# Designing a helical minibinder for a BolA-like protein

The binder covers a patch of β-sheet, neighbouring loops and an adjacent helix on a BolA-like protein from leotiomyceta. It has 84 residues in three helices and meets the target mainly with helices 1 and 3.

Target sequence: MWKQETFYIQKSHENADHHKPDYLNDAESAIWDKLVTAFSPTELMVQDISGGCGSMYGIEIASEKFRGAGMLKQQRMVNAVLSGEMKSWHGVQLRTRTPE

Starting binder: DELRELLKAIEDAKEFATELVIEFFRSGKPAEAKEEVLRRLRRQYRVLRRFLRELDEDDREERRFIRRQIRITRELIRIVEAQQ

The predicted pose of the binder on its target:
């Protein structure tokens, strides 16, 4: 039985400073690399959420570089880094956080 | 203040919906998960539209952010609805 509890409990986050997931496709891998270079994140998740079409991505990112910036500014910082790629996307579900 | 609370509520809803969509695709798109994901996304869509109506016209940046979230949510609903 597939349940909401599984989604709440079973988050898959990779420690971006130490290991790039081997399940990323070429596009996801390129996005991952750009975000690591720009933000040195402590947590990073990148996933095509358009059923494989490459038109929409889910991104979760935690970086010390976001500290002191409000949520809207944090998202603008990420959008600026990905502006070239985002021209061809229908959208991005972006969540930014400052590490604990 | 009310604006900070609104943005936090939207962020919490976005986090949950995003994780549901990701798990839906990673789990092989189970039929029962599709309906649950759609229910959650449609709820998020309604919540976002309500928030947009309640925002002050002077909150231009916040309103633009909410409108973008509405468009993204509608697109996600379309994508998930199309899945087999």
């Amino acid at each position: 039985m597939w349940k909401q509890e599984t989604f709440y409990i079973q988050k898959s986050h990779e420690n971006a400073d130490h290991h790039k997931p081997d399940y990323l496709n070429d596009a996801e891998s390129a996005i991952w690399d750009k975000l690591v270079t720009a933000f040195s994140p402590t947590e990073l998740m990148v996933q095509d959420i358009s059923g494989g079409c490459g038109s929409m991505y889910g991104i979760e990112i935690a970086s010390e570089k976001f500290r002191g910036a409000g949520m809207l500014k944090q998202q603008r910082m990420v959008n600026a880094v990905l502006s070239g790629e985002m021209k061809s996307w229908h959208g991005v579900q972006l969540r930014t956080r400052t590490p604990e | 203040d009310e604006l900070r609370e609104l943005l936090k509520a939207i962020e919490d809803a976005k986090e949950f919906a995003t994780e549901l969509v990701i798990e839906f695709f990673r789990s092989g798109k189970p039929a029962e998960a599709k309906e649950e994901v759609l229910r959650r996304l449609r709820r998020q869509y309604r919540v976002l539209r309500r928030f947009l109506r309640e925002l002050d016209e002077d909150d231009r940046e916040e309103r633009r952010f909410i409108r973008r979230q509405i468009r993204i949510t509608r697109e996600l609903i379309r994508i998930v609805e199309a899945q087999q």

Every structure and binding outcome here is computed, with nothing measured. Each variant is built on and compared with the template, the best design up to that point. Edited positions always belong to the binder.

## 1. R26->Y and E75->P

R26 on helix 1 hydrogen-bonds to target Q47. E75 on helix 3 lies against target M56 and hydrogen-bonds to H90. This pair vs. the template: predicted weaker, so the template stays.

No reliable binding arrangement emerges. Proline lacks the backbone NH that a helix needs and may distort helix 3, though the tyrosine could also contribute.

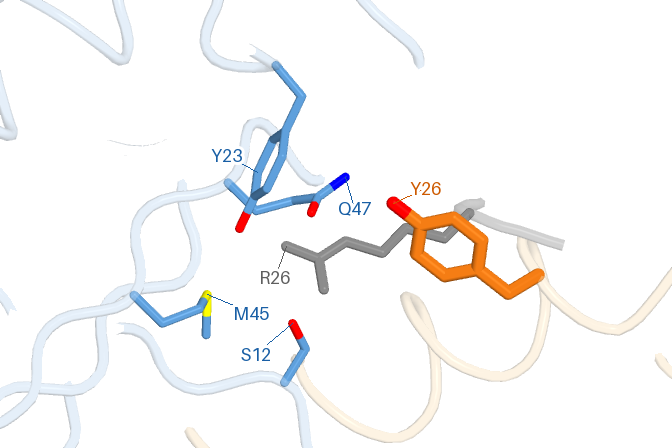
R26->Y near target Y23, M45 and Q47; close-ups show old side chains in gray, new ones in orange and target residues in blue. The close-ups each come from a single predicted structure, whose polar contacts are dashed; the discussion ignores those that don't recur across predictions.

## 2. E19->R and E61->D

E19 on helix 1 forms a salt bridge with target K11 but sits near the like-charged target E60. E61 on helix 3 touches target L72 and pairs with R76. The binding outlook is likely strongly positive, and this variant becomes the template.

The binder repositions. R19 rests against target Y8, D61 makes a backbone hydrogen bond to target R76, and binder L7, I10 and K14 gain contacts with the target helix. Removing the repulsion with E60 plausibly helps, but neither edit is tested alone.

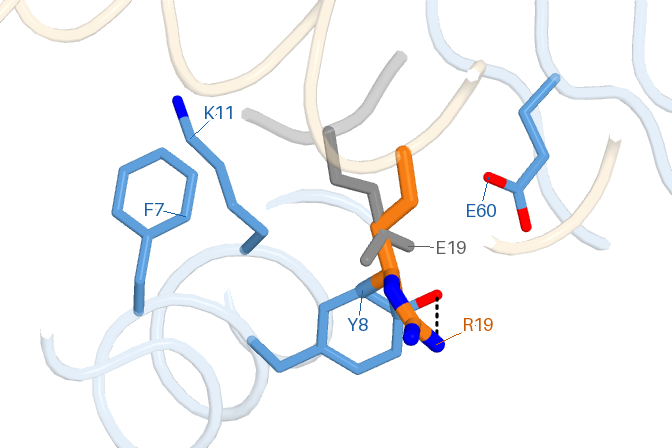
E19->R near target F7, Y8, K11 and E60.

## 3. S27->H and E75->L

S27 on helix 1 grazes target F7, and E75 lies against target M56. In this variant, predicted recognition of the target is far poorer than in the template, and both edits are dropped.

The complex cannot be modelled with confidence. Leucine suits helices, so helix breaking cannot explain both setbacks involving position 75. A polar side chain may matter there, or histidine may crowd the interface edge.

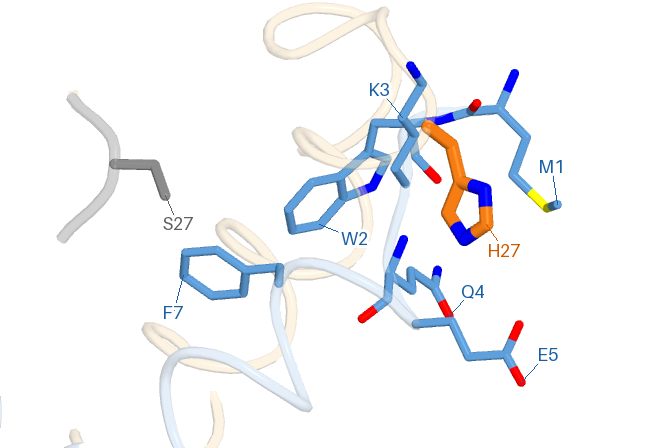
S27->H near target W2, Q4 and F7.

## 4. D61->E and I72->R

D61 makes its backbone hydrogen bond to target R76, while I72 on helix 3 sits against target M56 and G91. These edits vs. the template: predicted much weaker, and discarded.

The binder finds no dependable placement. Glutamate at 61 is compatible with docking in the starting design, so suspicion falls on arginine, probably too long and charged for this close approach to the sheet.

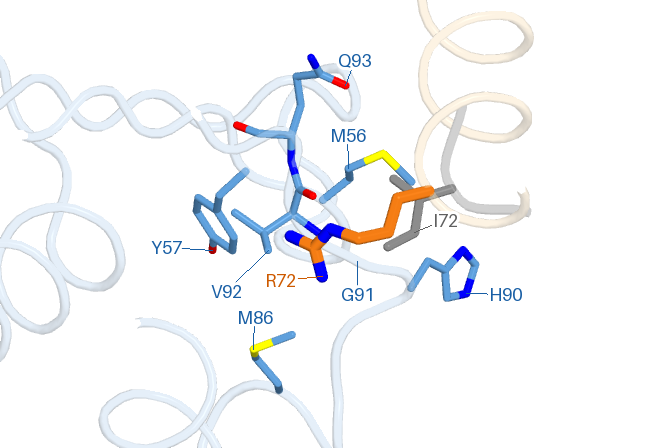
I72->R near target M56, H90, G91 and Q93.

## 5. E23->A and I79->V

E23 on helix 1 touches target W2, F7 and Y8. I79 on helix 3 touches target S50 and M56. The binding outlook is likely neutral, leaving the template unchanged.

A23 only brushes target W2, and V79 keeps S50 but loses M56. The contacts given up appear dispensable.

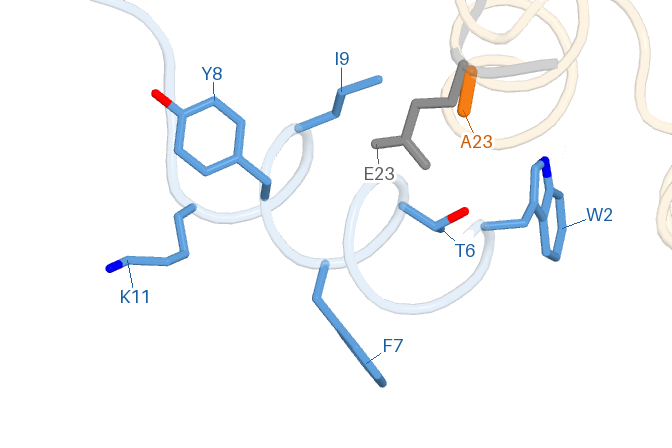
E23->A near target W2, F7 and Y8.

## 6. I10->F and T18->Y

Both sites are on helix 1. I10 contacts target M71, while T18 hydrogen-bonds to target Q93 and lies against R95. Modelled recognition of the target is far poorer than in the template, which stays.

No trustworthy complex results. Aromatic rings at these close contacts may hold the helix away from the target, and tyrosine's hydroxyl probably lies too far out to replace threonine's.

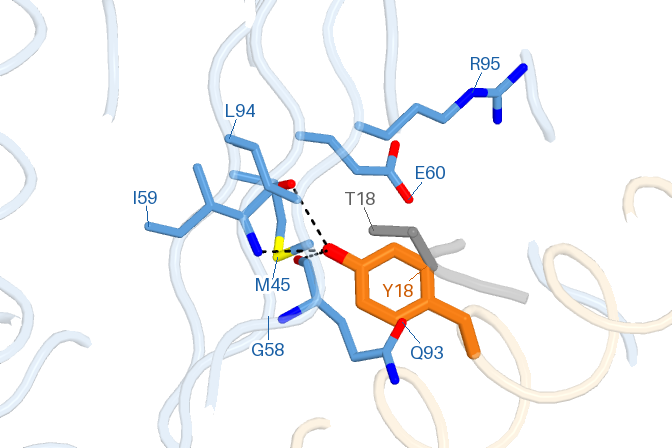
T18->Y near target E60, Q93, L94 and R95.

## 7. R19->M and F65->L

R19 rests against target Y8, and F65 on helix 3 spans target L72, Q75 and R76. This pair vs. the template: predicted much weaker, and not kept.

M19 meets target F7, while L65 retains only L72. The binder moves, and its T18 loses the hydrogen bond to target Q93. Reduced coverage of the target helix and loss of the positive charge are both plausible causes.

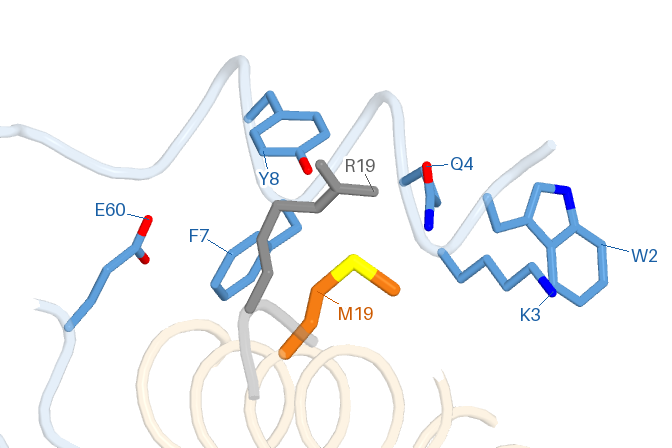
R19->M near target F7, Y8 and E60.

## 8. E11->Y and E32->D

E11 on helix 1 skims target M71, and E32 on helix 2 skims target W2. The binding outlook is likely neutral, so the template stands.

Y11 lies against target M71 and hydrogen-bonds to R95, while D32 has no lasting contact. Extra contacts do not necessarily improve a design.

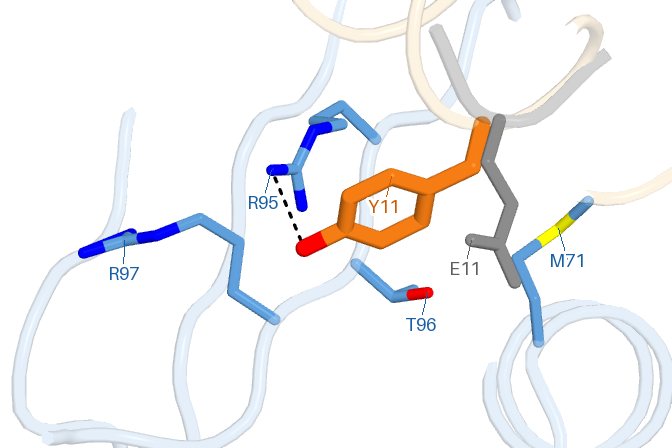
E11->Y near target M71 and R95.

## 9. D12->E and A33->M

D12 on helix 1 has no persistent target contact, and A33 on helix 2 touches target W2. Predicted recognition of the target is improved over the template, and both edits carry forward.

Neither new residue holds a target contact, so the interface does not explain the gain. Glutamate favours helices more than aspartate and might steady helix 1.

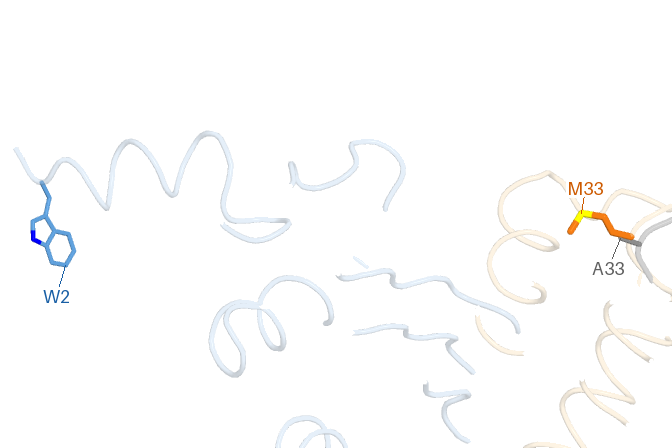
A33->M near target W2.

## 10. K14->Q and I72->V

K14 on helix 1 touches target Q75 and hydrogen-bonds to the backbone of L94. I72 contacts target M56 and G91. These edits vs. the template: predicted equivalent, and not adopted.

Q14 hydrogen-bonds to target Q75 instead, and V72 keeps M56. One polar contact seems able to replace the other.

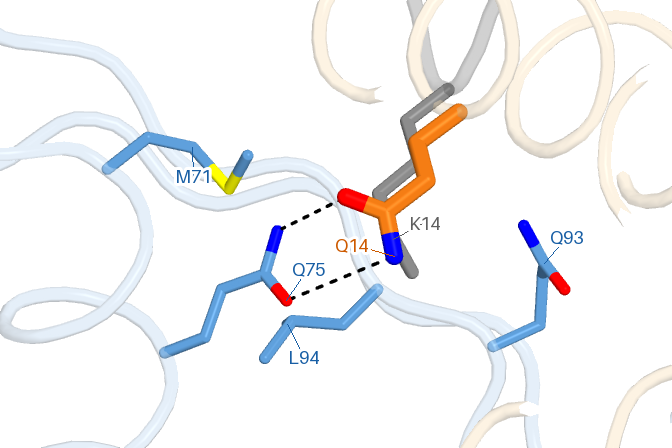
K14->Q near target Q75 and L94.

## 11. V21->M and I22->Y

On helix 1, V21 touches target I49, and I22 fits against target Q47, G58 and I59. The binding outlook is likely strongly negative, and the template remains.

M21 keeps I49 and Y22 keeps only Q47. The binder is displaced, losing contacts from L7, I10 and K14 to the target helix. The larger side chains probably prevent close seating on the sheet.

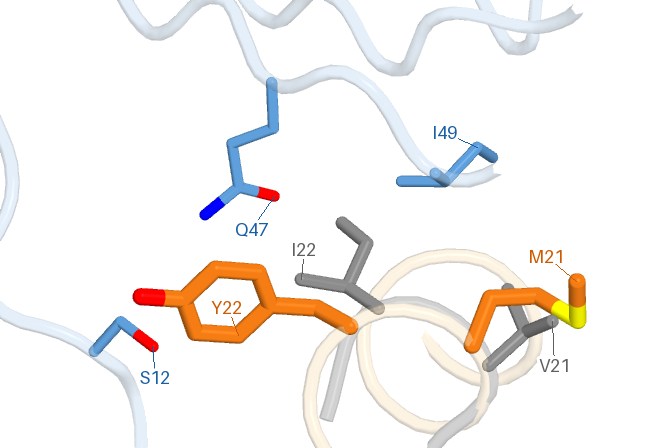
V21->M and I22->Y near target S12, Q47 and I49.

## 12. R68->Q and I72->V

R68 on helix 3 lightly touches target M86 and H90, and I72 contacts target M56 and G91. Predicted recognition of the target is about equal to that of the template, which is retained.

Q68 grazes target M86, and V72 again keeps M56. The peripheral charge at 68 seems unnecessary, and valine appears tolerated at 72.

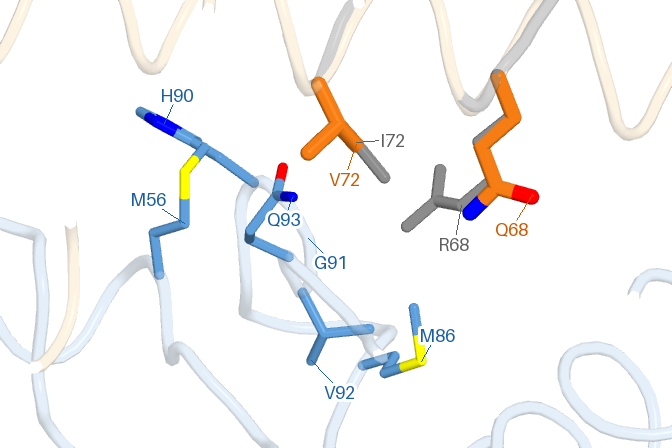
R68->Q and I72->V near target M56, M86, H90 and G91.

## 13. L7->E and L76->F

L7 on helix 1 contacts target L72. L76 on helix 3 nestles against target I49, M56 and Q93. This pair vs. the template: predicted much weaker, and set aside.

E7 still meets L72, and F76 adds target V92, but binder F25, I72 and E75 each lose a contact. The ring may crowd its neighbours, while a carboxylate is a poor partner for leucine.

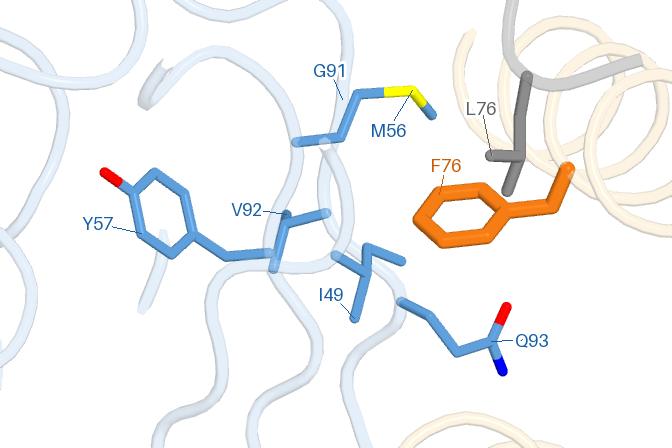
L76->F near target I49, M56, V92 and Q93.

## 14. I22->R and R26->F

I22 fits against target Q47, G58 and I59, and R26 now touches and hydrogen-bonds to target Y23. The binding outlook is likely strongly negative, so neither edit is kept.

The model settles on no convincing complex. Arginine, like tyrosine before it, may be too large at 22, and phenylalanine cannot supply the hydrogen bond at 26.

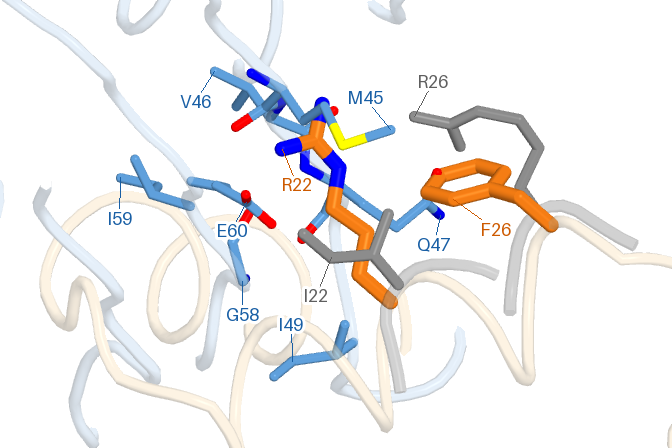
I22->R and R26->F near target Q47, G58 and I59.

## 15. I10->A and F25->Q

I10 contacts target M71, and F25 on helix 1 covers target Q47 and I49. Computed recognition of the target is far poorer than in the template, which stays.

The binder's placement becomes uncertain. Both edits remove hydrophobic surface, probably loosening helix 1 at two widely separated points.

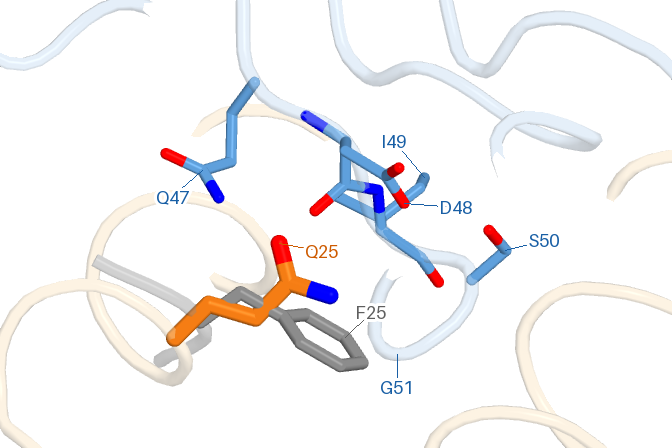
F25->Q near target Q47, I49 and G51.

## 16. T18->I and F25->W

T18 hydrogen-bonds to target Q93 and touches R95, while F25 covers target Q47 and I49. These edits vs. the template: predicted much weaker, and discarded.

I18 touches target Q93, L94 and R95 without the hydrogen bond, and W25 extends to target S50 and G51. The binder slides, losing contacts with the target helix. The missing hydroxyl or the added bulk could be responsible.

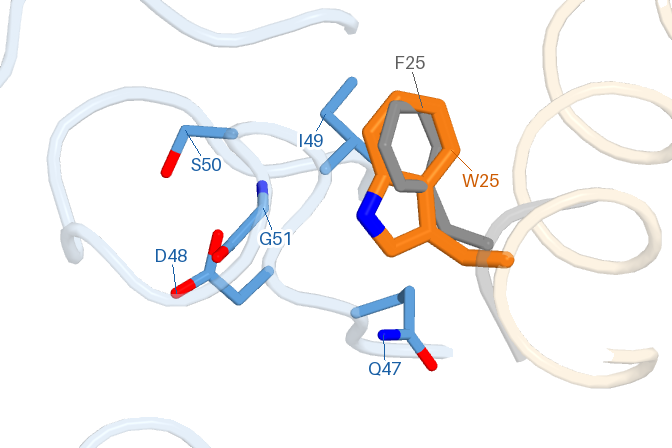
F25->W near target Q47, I49, S50 and G51.

## 17. F25->L and R26->L

F25 covers target Q47 and I49, and R26 hydrogen-bonds to target Y23. The binding outlook is likely strongly negative, and the template is unchanged.

No credible docking emerges. Leucine offers neither a flat ring nor a hydrogen-bond donor, so hydrophobicity alone seems insufficient for this pair.

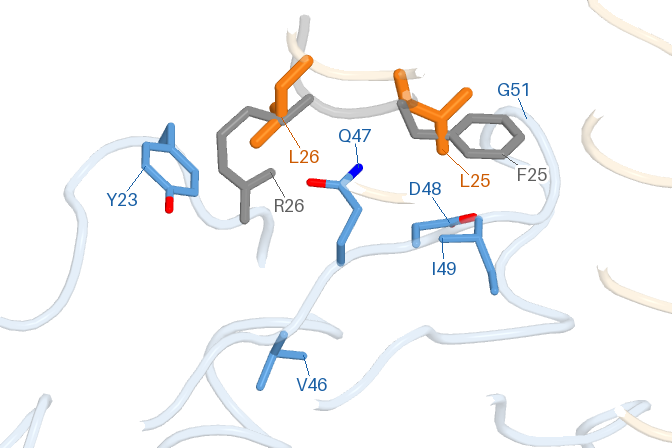
F25->L and R26->L near target Y23, Q47 and I49.

## 18. V21->A and I72->T

V21 touches target I49, and I72 contacts target M56 and G91. Predicted recognition of the target is improved over the template, and this variant replaces it.

A21 only brushes I49, while T72 keeps its predecessor's partners and adds target V92. Binder I66 gains target L72, and binder Q69 hydrogen-bonds to target Q75. Smaller side chains may allow closer seating. Valine at 72 came with no gain, so threonine's polarity or the alanine may make the difference.

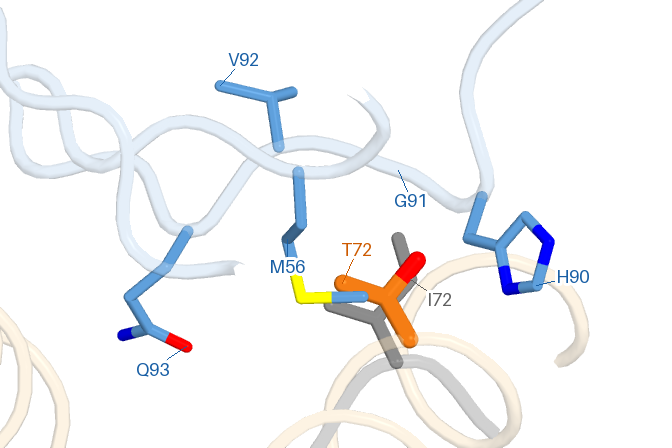
I72->T near target M56, G91 and V92.

## 19. R26->A and F65->V

R26 hydrogen-bonds to target Y23, and F65 spans target L72, Q75 and R76. This pair vs. the template: predicted weaker, and not adopted.

A26 merely skims target Q47, V65 keeps only R76, and binder E62 loses its salt bridge with target R76. Both replacements seem too short to maintain the original contacts.

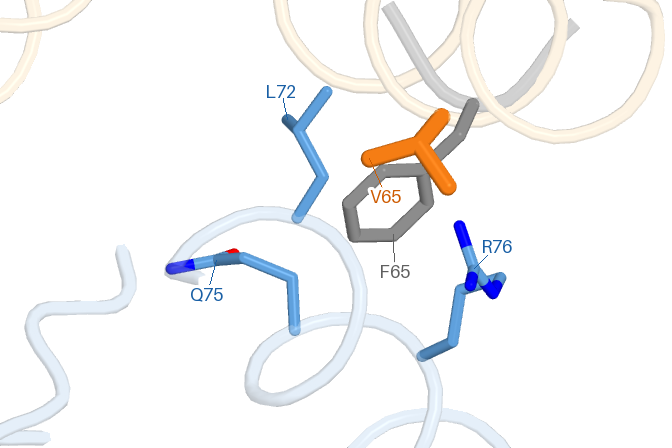
F65->V near target L72, Q75 and R76.

## What the predictions favour

The best design is variant 18, carrying D12->E, E19->R, V21->A, A33->M, E61->D and I72->T. It is predicted to bind far better than the start, with a confidently modelled interface.

Final binder: DELRELLKAIEEAKEFATRLAIEFFRSGKPAEMKEEVLRRLRRQYRVLRRFLRELDEDDRDERRFIRRQIRTTRELIRIVEAQQ

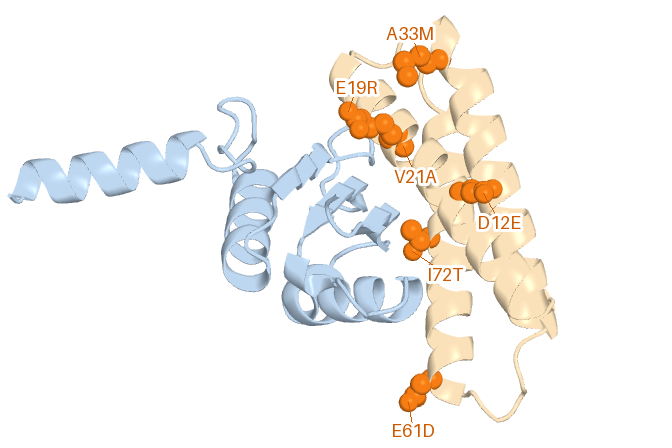
The final complex, with the target pale blue, the binder pale orange and side chains that differ from the start as orange spheres.

Because edits come in pairs, preferences at single positions are inferences. Against the target helix, the predictions favour aliphatic binder residues at 7 and 10, on target L72 and M71, and phenylalanine at 65. Polar support comes from binder K14 and Q69 at target Q75, and binder E62 at target R76.

Across the sheet, they favour threonine at 18 to hydrogen-bond with target Q93, isoleucine at 22, phenylalanine at 25 and leucine at 76. Small residues suit 21 and 72. Charges should complement the target: in the final model, binder E15 pairs with target R95 and binder R19 with target E60. Arginine at 26, bonded to target Y23, and glutamate at 75 are worth keeping.

The predictions argue against extra bulk at 18, 21, 22, 25, 72 and 76, shrinking 10, 25 or 65, a charge at 7, and proline within helix 3. Binder positions 11, 23, 32, 68 and 79 appear more forgiving.